How can a small protein hold on to a surface that mixes oily side chains, exposed backbone and charges of both signs? Each polar group it covers gives up water and needs a new partner, and each nonpolar patch needs a close fit. That is the problem posed by our target, a hydrogenase expression/formation C-terminal domain-containing protein from Alphaproteobacteria.

The target sequence is: MTADGATPTLYDISTGMAMSLMQEIAERLGILAEGGEPHAIDLLGIPMSKRDRDELEAMLGRGEVEVTLDVAGASRLWETQYSGVWWIRHFGEGERVASERIEIVPVPEILSAHRLDMAAAARRLSDELAQANEPIPQEESAHV

We start from this 68-residue minibinder: GTVELLGVEEKTYIDLNGKTRVAYRHDFVYTDDNGNKEYDYIWLDSPERPPTEEEAKKAFKEYIKERQ

Predicted structure:
Amino acid sequence: MTADGATPTLYDISTGMAMSLMQEIAERLGILAEGGEPHAIDLLGIPMSKRDRDELEAMLGRGEVEVTLDVAGASRLWETQYSGVWWIRHFGEGERVASERIEIVPVPEILSAHRLDMAAAARRLSDELAQANEPIPQEESAHV
Amino acid sequence: GTVELLGVEEKTYIDLNGKTRVAYRHDFVYTDDNGNKEYDYIWLDSPERPPTEEEAKKAFKEYIKERQ
Repeated sequence: MTADGATPTLYDISTGMAMSLMQEIAERLGILAEGGEPHAIDLLGIPMSKRDRDELEAMLGRGEVEVTLDVAGASRLWETQYSGVWWIRHFGEGERVASERIEIVPVPEILSAHRLDMAAAARRLSDELAQANEPIPQEESAHV
Repeated sequence: GTVELLGVEEKTYIDLNGKTRVAYRHDFVYTDDNGNKEYDYIWLDSPERPPTEEEAKKAFKEYIKERQ
């Protein structure tokens, strides 16, 4: 007769989502290890209870690498105990969580220098070195 | 510290048992006693109606407490 729900169930009940995600991660990591493509799992859009989230974090654990990017659009990411599996959280301009995902990849792309940025840096460095080698514009040097 | 609700998003989804369900993602900011802000979110469900703001804040406060 009483059909009450006492508290929100998604907060404090394991739904099995963590195990389901771990199985997907294991499959995708195996593919990556054999030379296959990287994969990403969007956590932000998956309804998970607090219990589910805690279980996933515990099963993935932490490896040796943790990165914090503190510029606009801050990000936090860390390697899990499984090589090639990374937990990544991005914050947007409103400083809400803009995305959160598991990446199955040797190194997350956010950590890589972009080819065009590298090309621009190389040119700037060469120009700076050329300026450092120019004669100093003083009476005893270039004005002889 | 203080908790402020930033937004709520409703999502209808199919759970692992194949049942259609509705969940609500609540985005929060927690401001500690030093003024440092932490942004996070939780998912809640409710069988009869959407969670109220007070219910969501209570749940988030417990979530934050357990993470410290």

None of these binders has been made or tested, so every structure and outcome is a prediction. Each round mutates the parent sequence, the best binder so far, and is compared with it.

Is it true that Leu44Val would leave binding unaffected? No, predicted binding drops sharply. In the binder's third strand, leucine rests against the target's Pro8 and Tyr11, which the shorter valine hardly reaches. The binder's neighboring Trp43 also loses its hold on the target's Gly45 and Ile46. A small loss of reach seems to unsettle a whole patch, and we keep leucine.

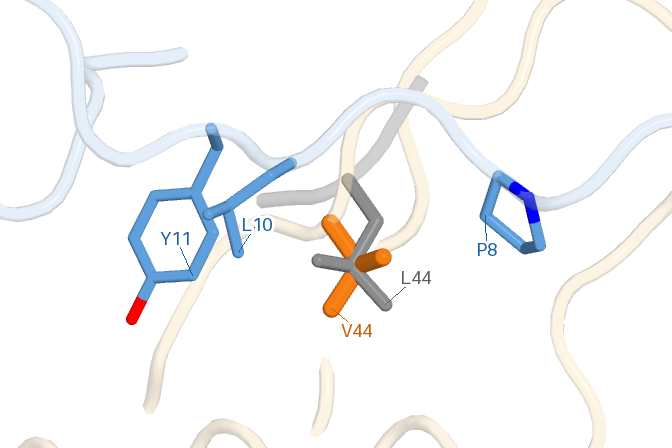
Leu44Val near the target's Pro8, Leu10 and Tyr11, with the old side chain gray, the new one orange and target residues blue. Here and below, any dashes link polar atoms that lie close in one sampled model; a bond that most other predictions lack is treated as absent in the text.

What does Asn17Gln do to target engagement? It probably strengthens it. Neither amide makes lasting contact with the target from this loop, although the binder's Arg67 gains a salt bridge to the target's Glu57. Any benefit appears indirect. This variant becomes the parent sequence.

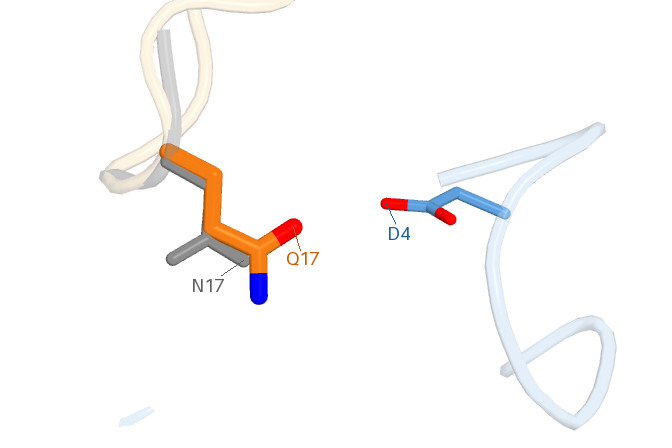
Asn17Gln with the target's Asp4.

Should we consider Phe28Leu/Ser46Tyr a downgrade? No, it is a predicted upgrade. Position 28, in the second strand, stays out of contact, while the new loop tyrosine lies against the target's Pro8, which serine did not. Aromatic rings suit proline's flat face, but we cannot divide the credit between the mutations. Both are carried forward.

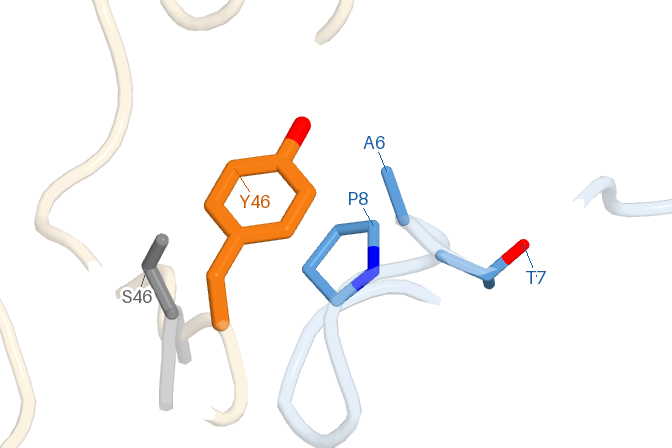
Ser46Tyr beside the target's Ala6, Thr7 and Pro8.

How does Leu16Glu fare against the target? It fares worse in the model. This loop leucine covers the target's Gly16, Met17 and Ser20, whereas glutamate only grazes the target's Thr15. A carboxylate probably prefers water to this largely nonpolar patch, so leucine stays.

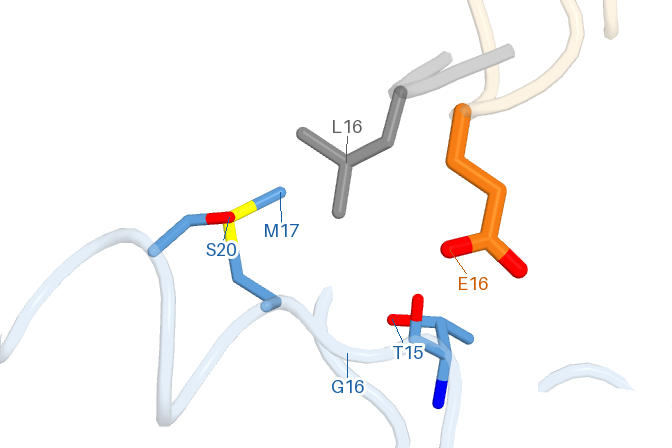
Leu16Glu with the target's Thr15, Gly16, Met17 and Ser20.

Would Thr12Val/Asn36Lys leave binding unchanged? Yes, predicted binding is essentially unaffected. These positions, in the first and third strands, form no stable target contact before or after, so the added grease and charge have nothing to act on. The parent sequence stands.

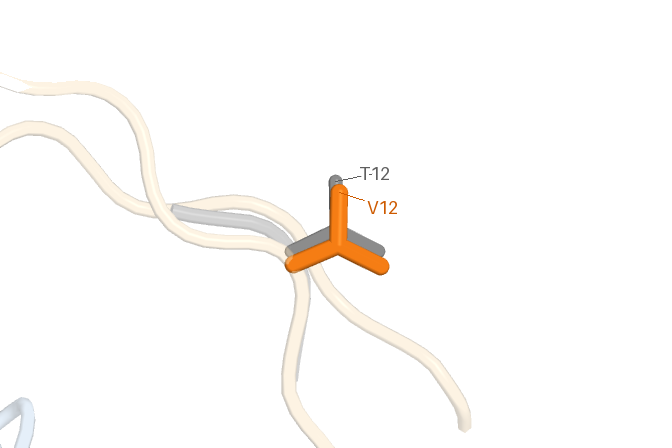
Thr12Val, with no target residue close enough to draw.

What consequence would you predict for Glu48Asn? Probably no change in engagement. The loop glutamate has no regular partner, and asparagine merely brushes the target's Asp4. Removing the charge brings no evident benefit, and we leave it behind.

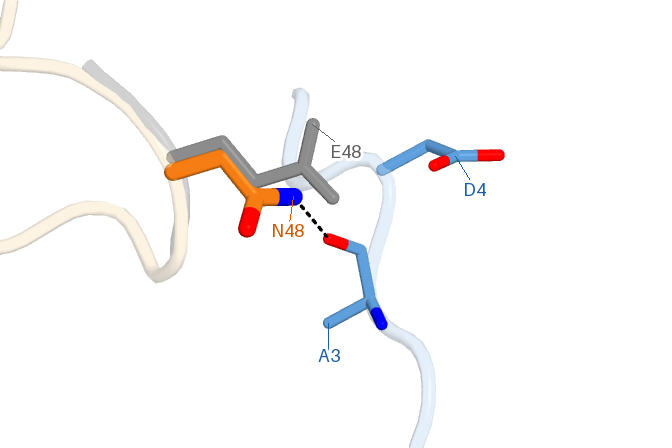
Glu48Asn near the target's Ala3 and Asp4.

Is Lys11Glu/Glu62Tyr a step down from the parent sequence? Yes, a large predicted downgrade. In the first strand, lysine donates a hydrogen bond to the backbone of the target's Gly45; glutamate still touches the target's Pro47 but cannot donate that bond. In the helix, position 62 gives up its hydrogen bond to the target's Tyr11, and the binder's Leu16 also leaves its patch. Either mutation could be responsible, and neither is kept.

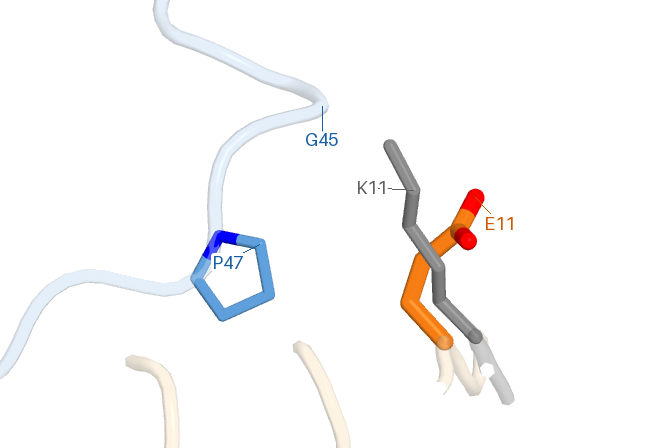
Lys11Glu beside the target's Gly45 and Pro47.

How does Leu16Phe/Glu62Ser fare? Worse, by prediction. Phenylalanine settles on the target's Thr15 instead of Gly16, Met17 and Ser20, while serine loses the hydrogen bond to the target's Tyr11. Being nonpolar may not be enough at position 16, though the second mutation clouds that reading. We discard the pair.

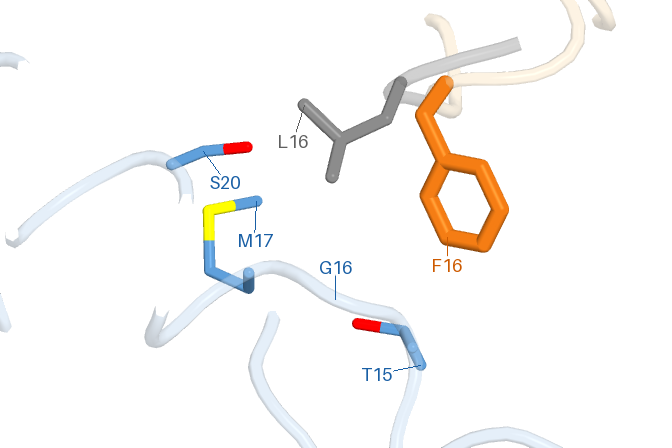
Leu16Phe with the target's Thr15, Gly16, Met17 and Ser20.

Is it true that Asp45Ala/Lys65Glu makes no difference to binding? No, binding is expected to rise. The loop aspartate hydrogen-bonds to the backbone of the target's Thr9 and Leu10. Alanine still nestles against that leucine and pairs with it backbone to backbone, perhaps sparing the cost of burying a charge. Helix position 65 touches nothing steadily either way, but we cannot exclude its contribution. Both mutations enter the parent sequence.

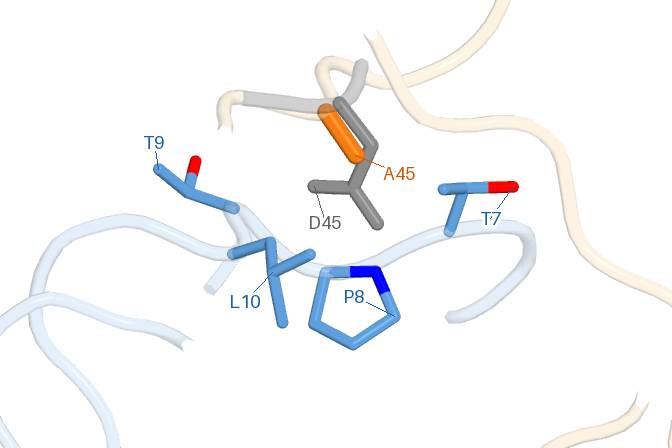
Asp45Ala along the target's Thr7, Pro8, Thr9 and Leu10.

What should Asp40Lys do to engagement? Probably weaken it. From the third strand, aspartate forms salt bridges with the target's Arg53 and Arg89. Lysine loses these and scarcely touches the target's Val97, and the binder's Tyr63 lets go of the target's Arg53. A positive charge seems ill suited to these arginines, so aspartate remains.

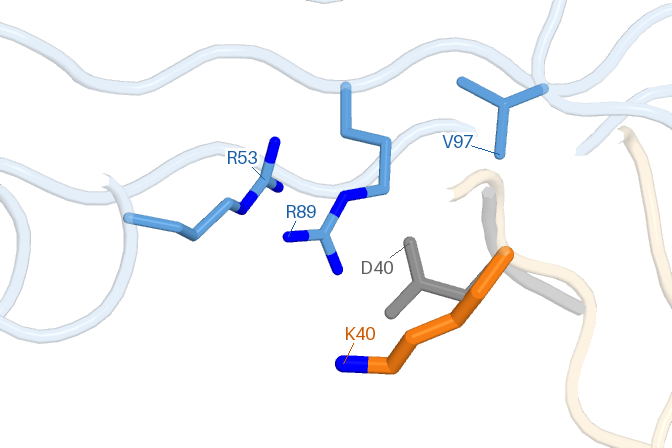
Asp40Lys with the target's Arg53, Arg89 and Val97.

Does Ala23Ser count as a downgrade? Yes, the model ranks it lower. Both residues sit against the target's Pro47 from the second strand, so the contacts alone do not explain the result. Perhaps the hydroxyl is shielded from water without gaining a partner. We keep alanine.

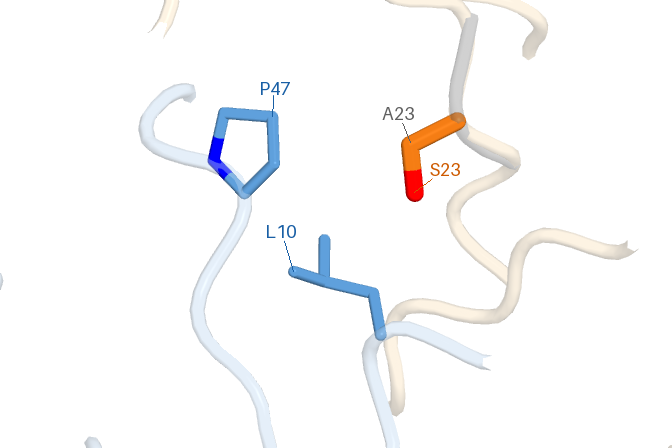
Ala23Ser near the target's Leu10 and Pro47.

Can you say how Leu16Asn/Arg21Asn compares with the parent sequence? It is predicted to fare worse. Asparagine at 16 abandons the target's Gly16, Met17 and Ser20, while strand position 21 has no lasting contact in either form. The uncovered patch is the likelier cause, as with glutamate earlier, and the pair is dropped.

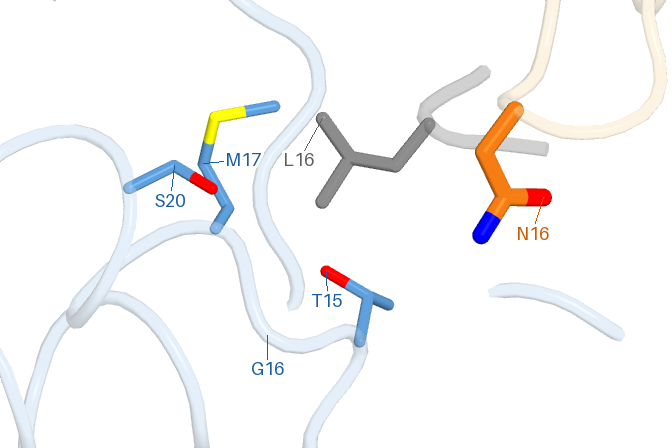
Leu16Asn with the target's Thr15, Gly16, Met17 and Ser20.

Would binding be indifferent to Glu66Leu? Yes, essentially, in the computed result. This helix glutamate forms a salt bridge with the target's Lys50, and leucine puts nothing in its place. Such a bridge may be worth little when water serves both charges nearly as well. The parent sequence is unchanged.

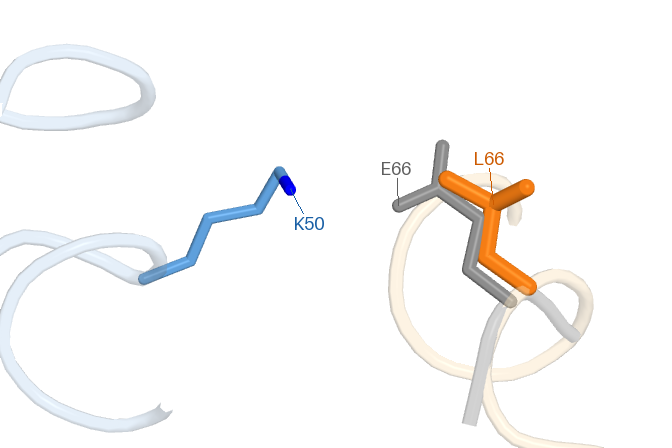
Glu66Leu with the target's Lys50.

What do you expect of Arg21Met/Tyr41Lys? Probably much weaker engagement. The model can no longer place the binder with confidence, so we have no new contacts to read. The binder's Arg21 had no steady partner, but its Tyr41, in the third strand, lay against the target's Leu44, Val97 and Glu100, hydrogen-bonding to Glu100 and, through its backbone, to Arg53. Losing the tyrosine is the more plausible cause, and neither mutation survives.

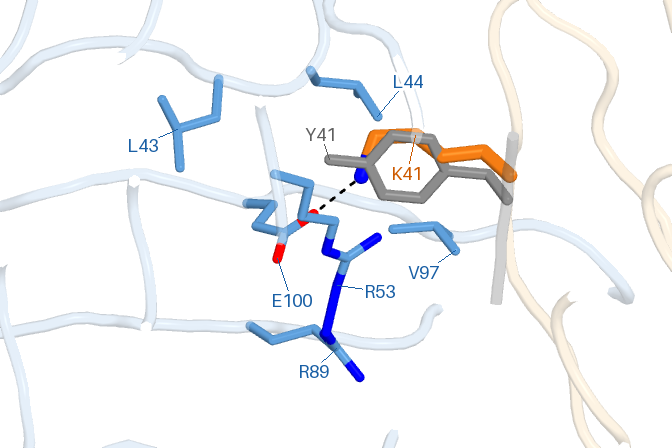
Tyr41Lys among the target's Leu43, Leu44, Arg53, Arg89, Val97 and Glu100.

Should we call Lys19Arg/Glu48Pro a downgrade? Yes, a predicted one. Strand position 19 stays clear of the target, and proline only skims the target's Asp4, so contacts offer no explanation. Asparagine was tolerated at 48, and proline might strain the loop, but that is conjecture. We retain the parent sequence.

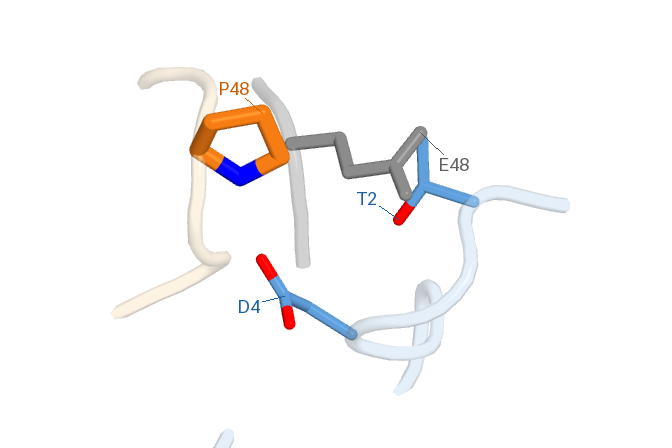
Glu48Pro near the target's Thr2 and Asp4.

How well does Tyr13Arg hold the target? Less well, the prediction says. In the first strand, tyrosine leans on the target's Pro47, whereas arginine finds no stable contact. The binder's Leu16 also slips off its patch, suggesting that the ring helps position the nearby loop. Tyrosine stays.

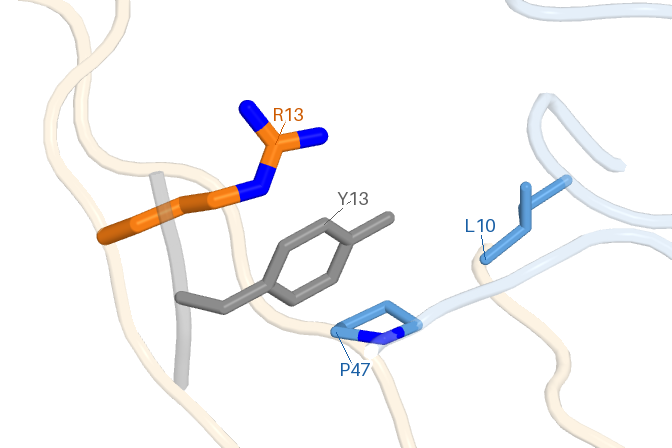
Tyr13Arg beside the target's Leu10 and Pro47.

Is it true that Asp40Glu/Tyr41Val leaves binding intact? No, modelled binding falls steeply. Glutamate keeps the salt bridge to the target's Arg89 but misses Arg53. Valine still touches the target's Leu44 and Val97 but loses the hydrogen bonds to Glu100 and Arg53. Preserving charge and nonpolar contact seems insufficient here, though we cannot apportion the blame. Both are rejected.

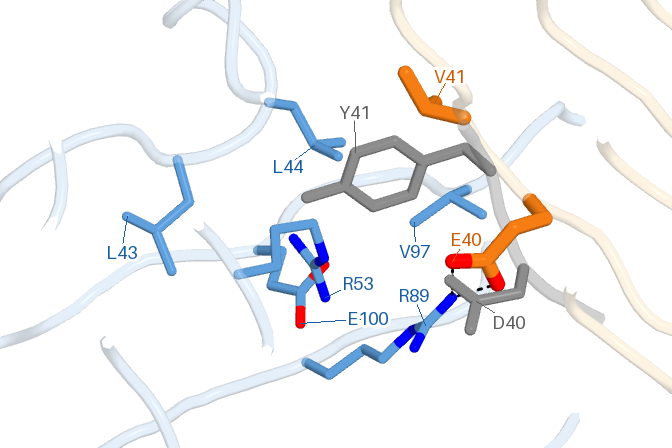
Asp40Glu/Tyr41Val among the target's Leu44, Arg53, Arg89, Val97 and Glu100.

What would Lys19Ile mean for engagement? Probably no change. Neither side chain settles on the target from this second-strand position. A salt bridge appears between the binder's Asp27 and the target's Arg96 without apparent benefit, and the mutation is not adopted.

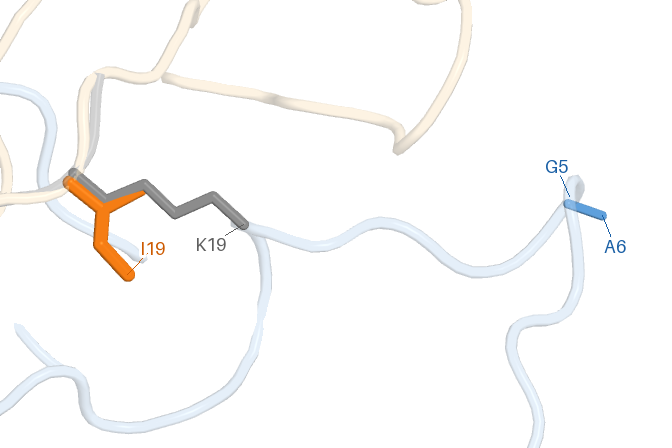
Lys19Ile near the target's Gly5 and Ala6.

Is Leu16Pro/Leu28Ala a downgrade? No, it is predicted to be a lateral move. Proline still covers the target's Gly16 and Met17, though not Ser20, and the binder's Gln17 gains a hydrogen bond to the backbone of the target's Thr15. Position 28 remains out of contact, and contacts with the target's Arg53 rearrange, including loss of its bridge to the binder's Asp40. A compact nonpolar residue appears to suffice at 16, but the parent sequence stands.

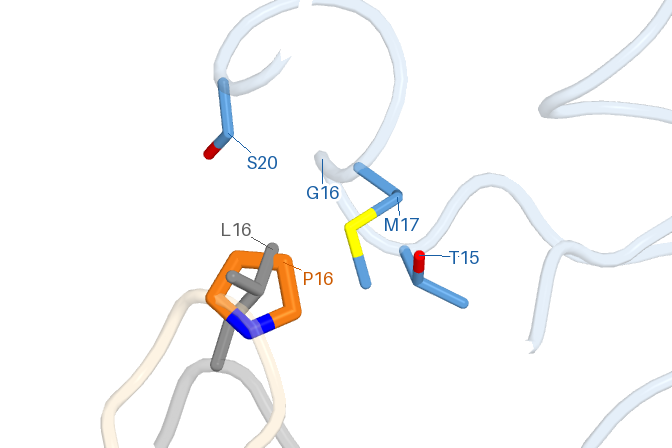
Leu16Pro with the target's Thr15, Gly16, Met17 and Ser20.

The best design therefore carries Asn17Gln/Phe28Leu/Asp45Ala/Ser46Tyr/Lys65Glu. It ranks far above the start in the predictions, with a confidently modelled interface.

Its sequence is: GTVELLGVEEKTYIDLQGKTRVAYRHDLVYTDDNGNKEYDYIWLAYPERPPTEEEAKKAFKEYIEERQ

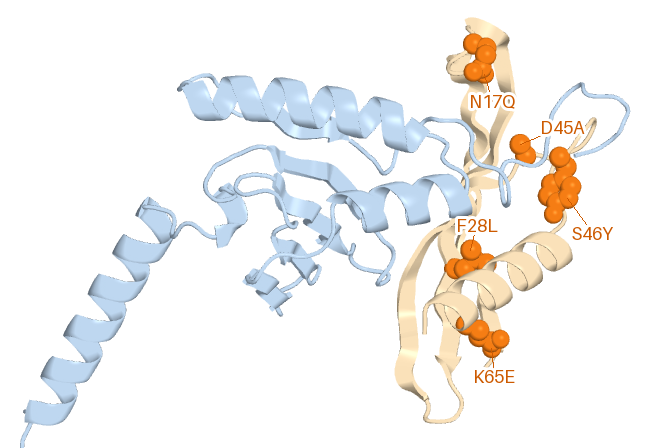
The final complex, with the target pale blue, the binder pale orange and the side chains that differ from the start as orange spheres.

So what does this target want? The predictions favor a third strand with aspartate at 40 facing the target's Arg53 and Arg89, tyrosine at 41 combining packing with a hydrogen bond to the target's Glu100, and leucine at 44 reaching the target's Tyr11. The binder's Trp43 and Tyr39 also sit in the interface, though neither was varied. Around the target's Gly45 and Pro47, the predictions favor a hydrogen-bond donor at binder position 11, an aromatic ring at 13 and a small nonpolar residue at 23. Position 16 suits a compact nonpolar side chain over the target's Gly16 and Met17. Gln17, Ala45 and Tyr46 in the binder are worth keeping, although the last two improved the design only alongside other mutations.

The predictions argue against a positive charge at binder position 40, a shorter side chain at 44, polar or bulky replacements at 16, a hydroxyl at 23 and giving up either tyrosine at 13 or 41. They see little to gain from the changes tried at positions 12, 19, 36, 48 and 66.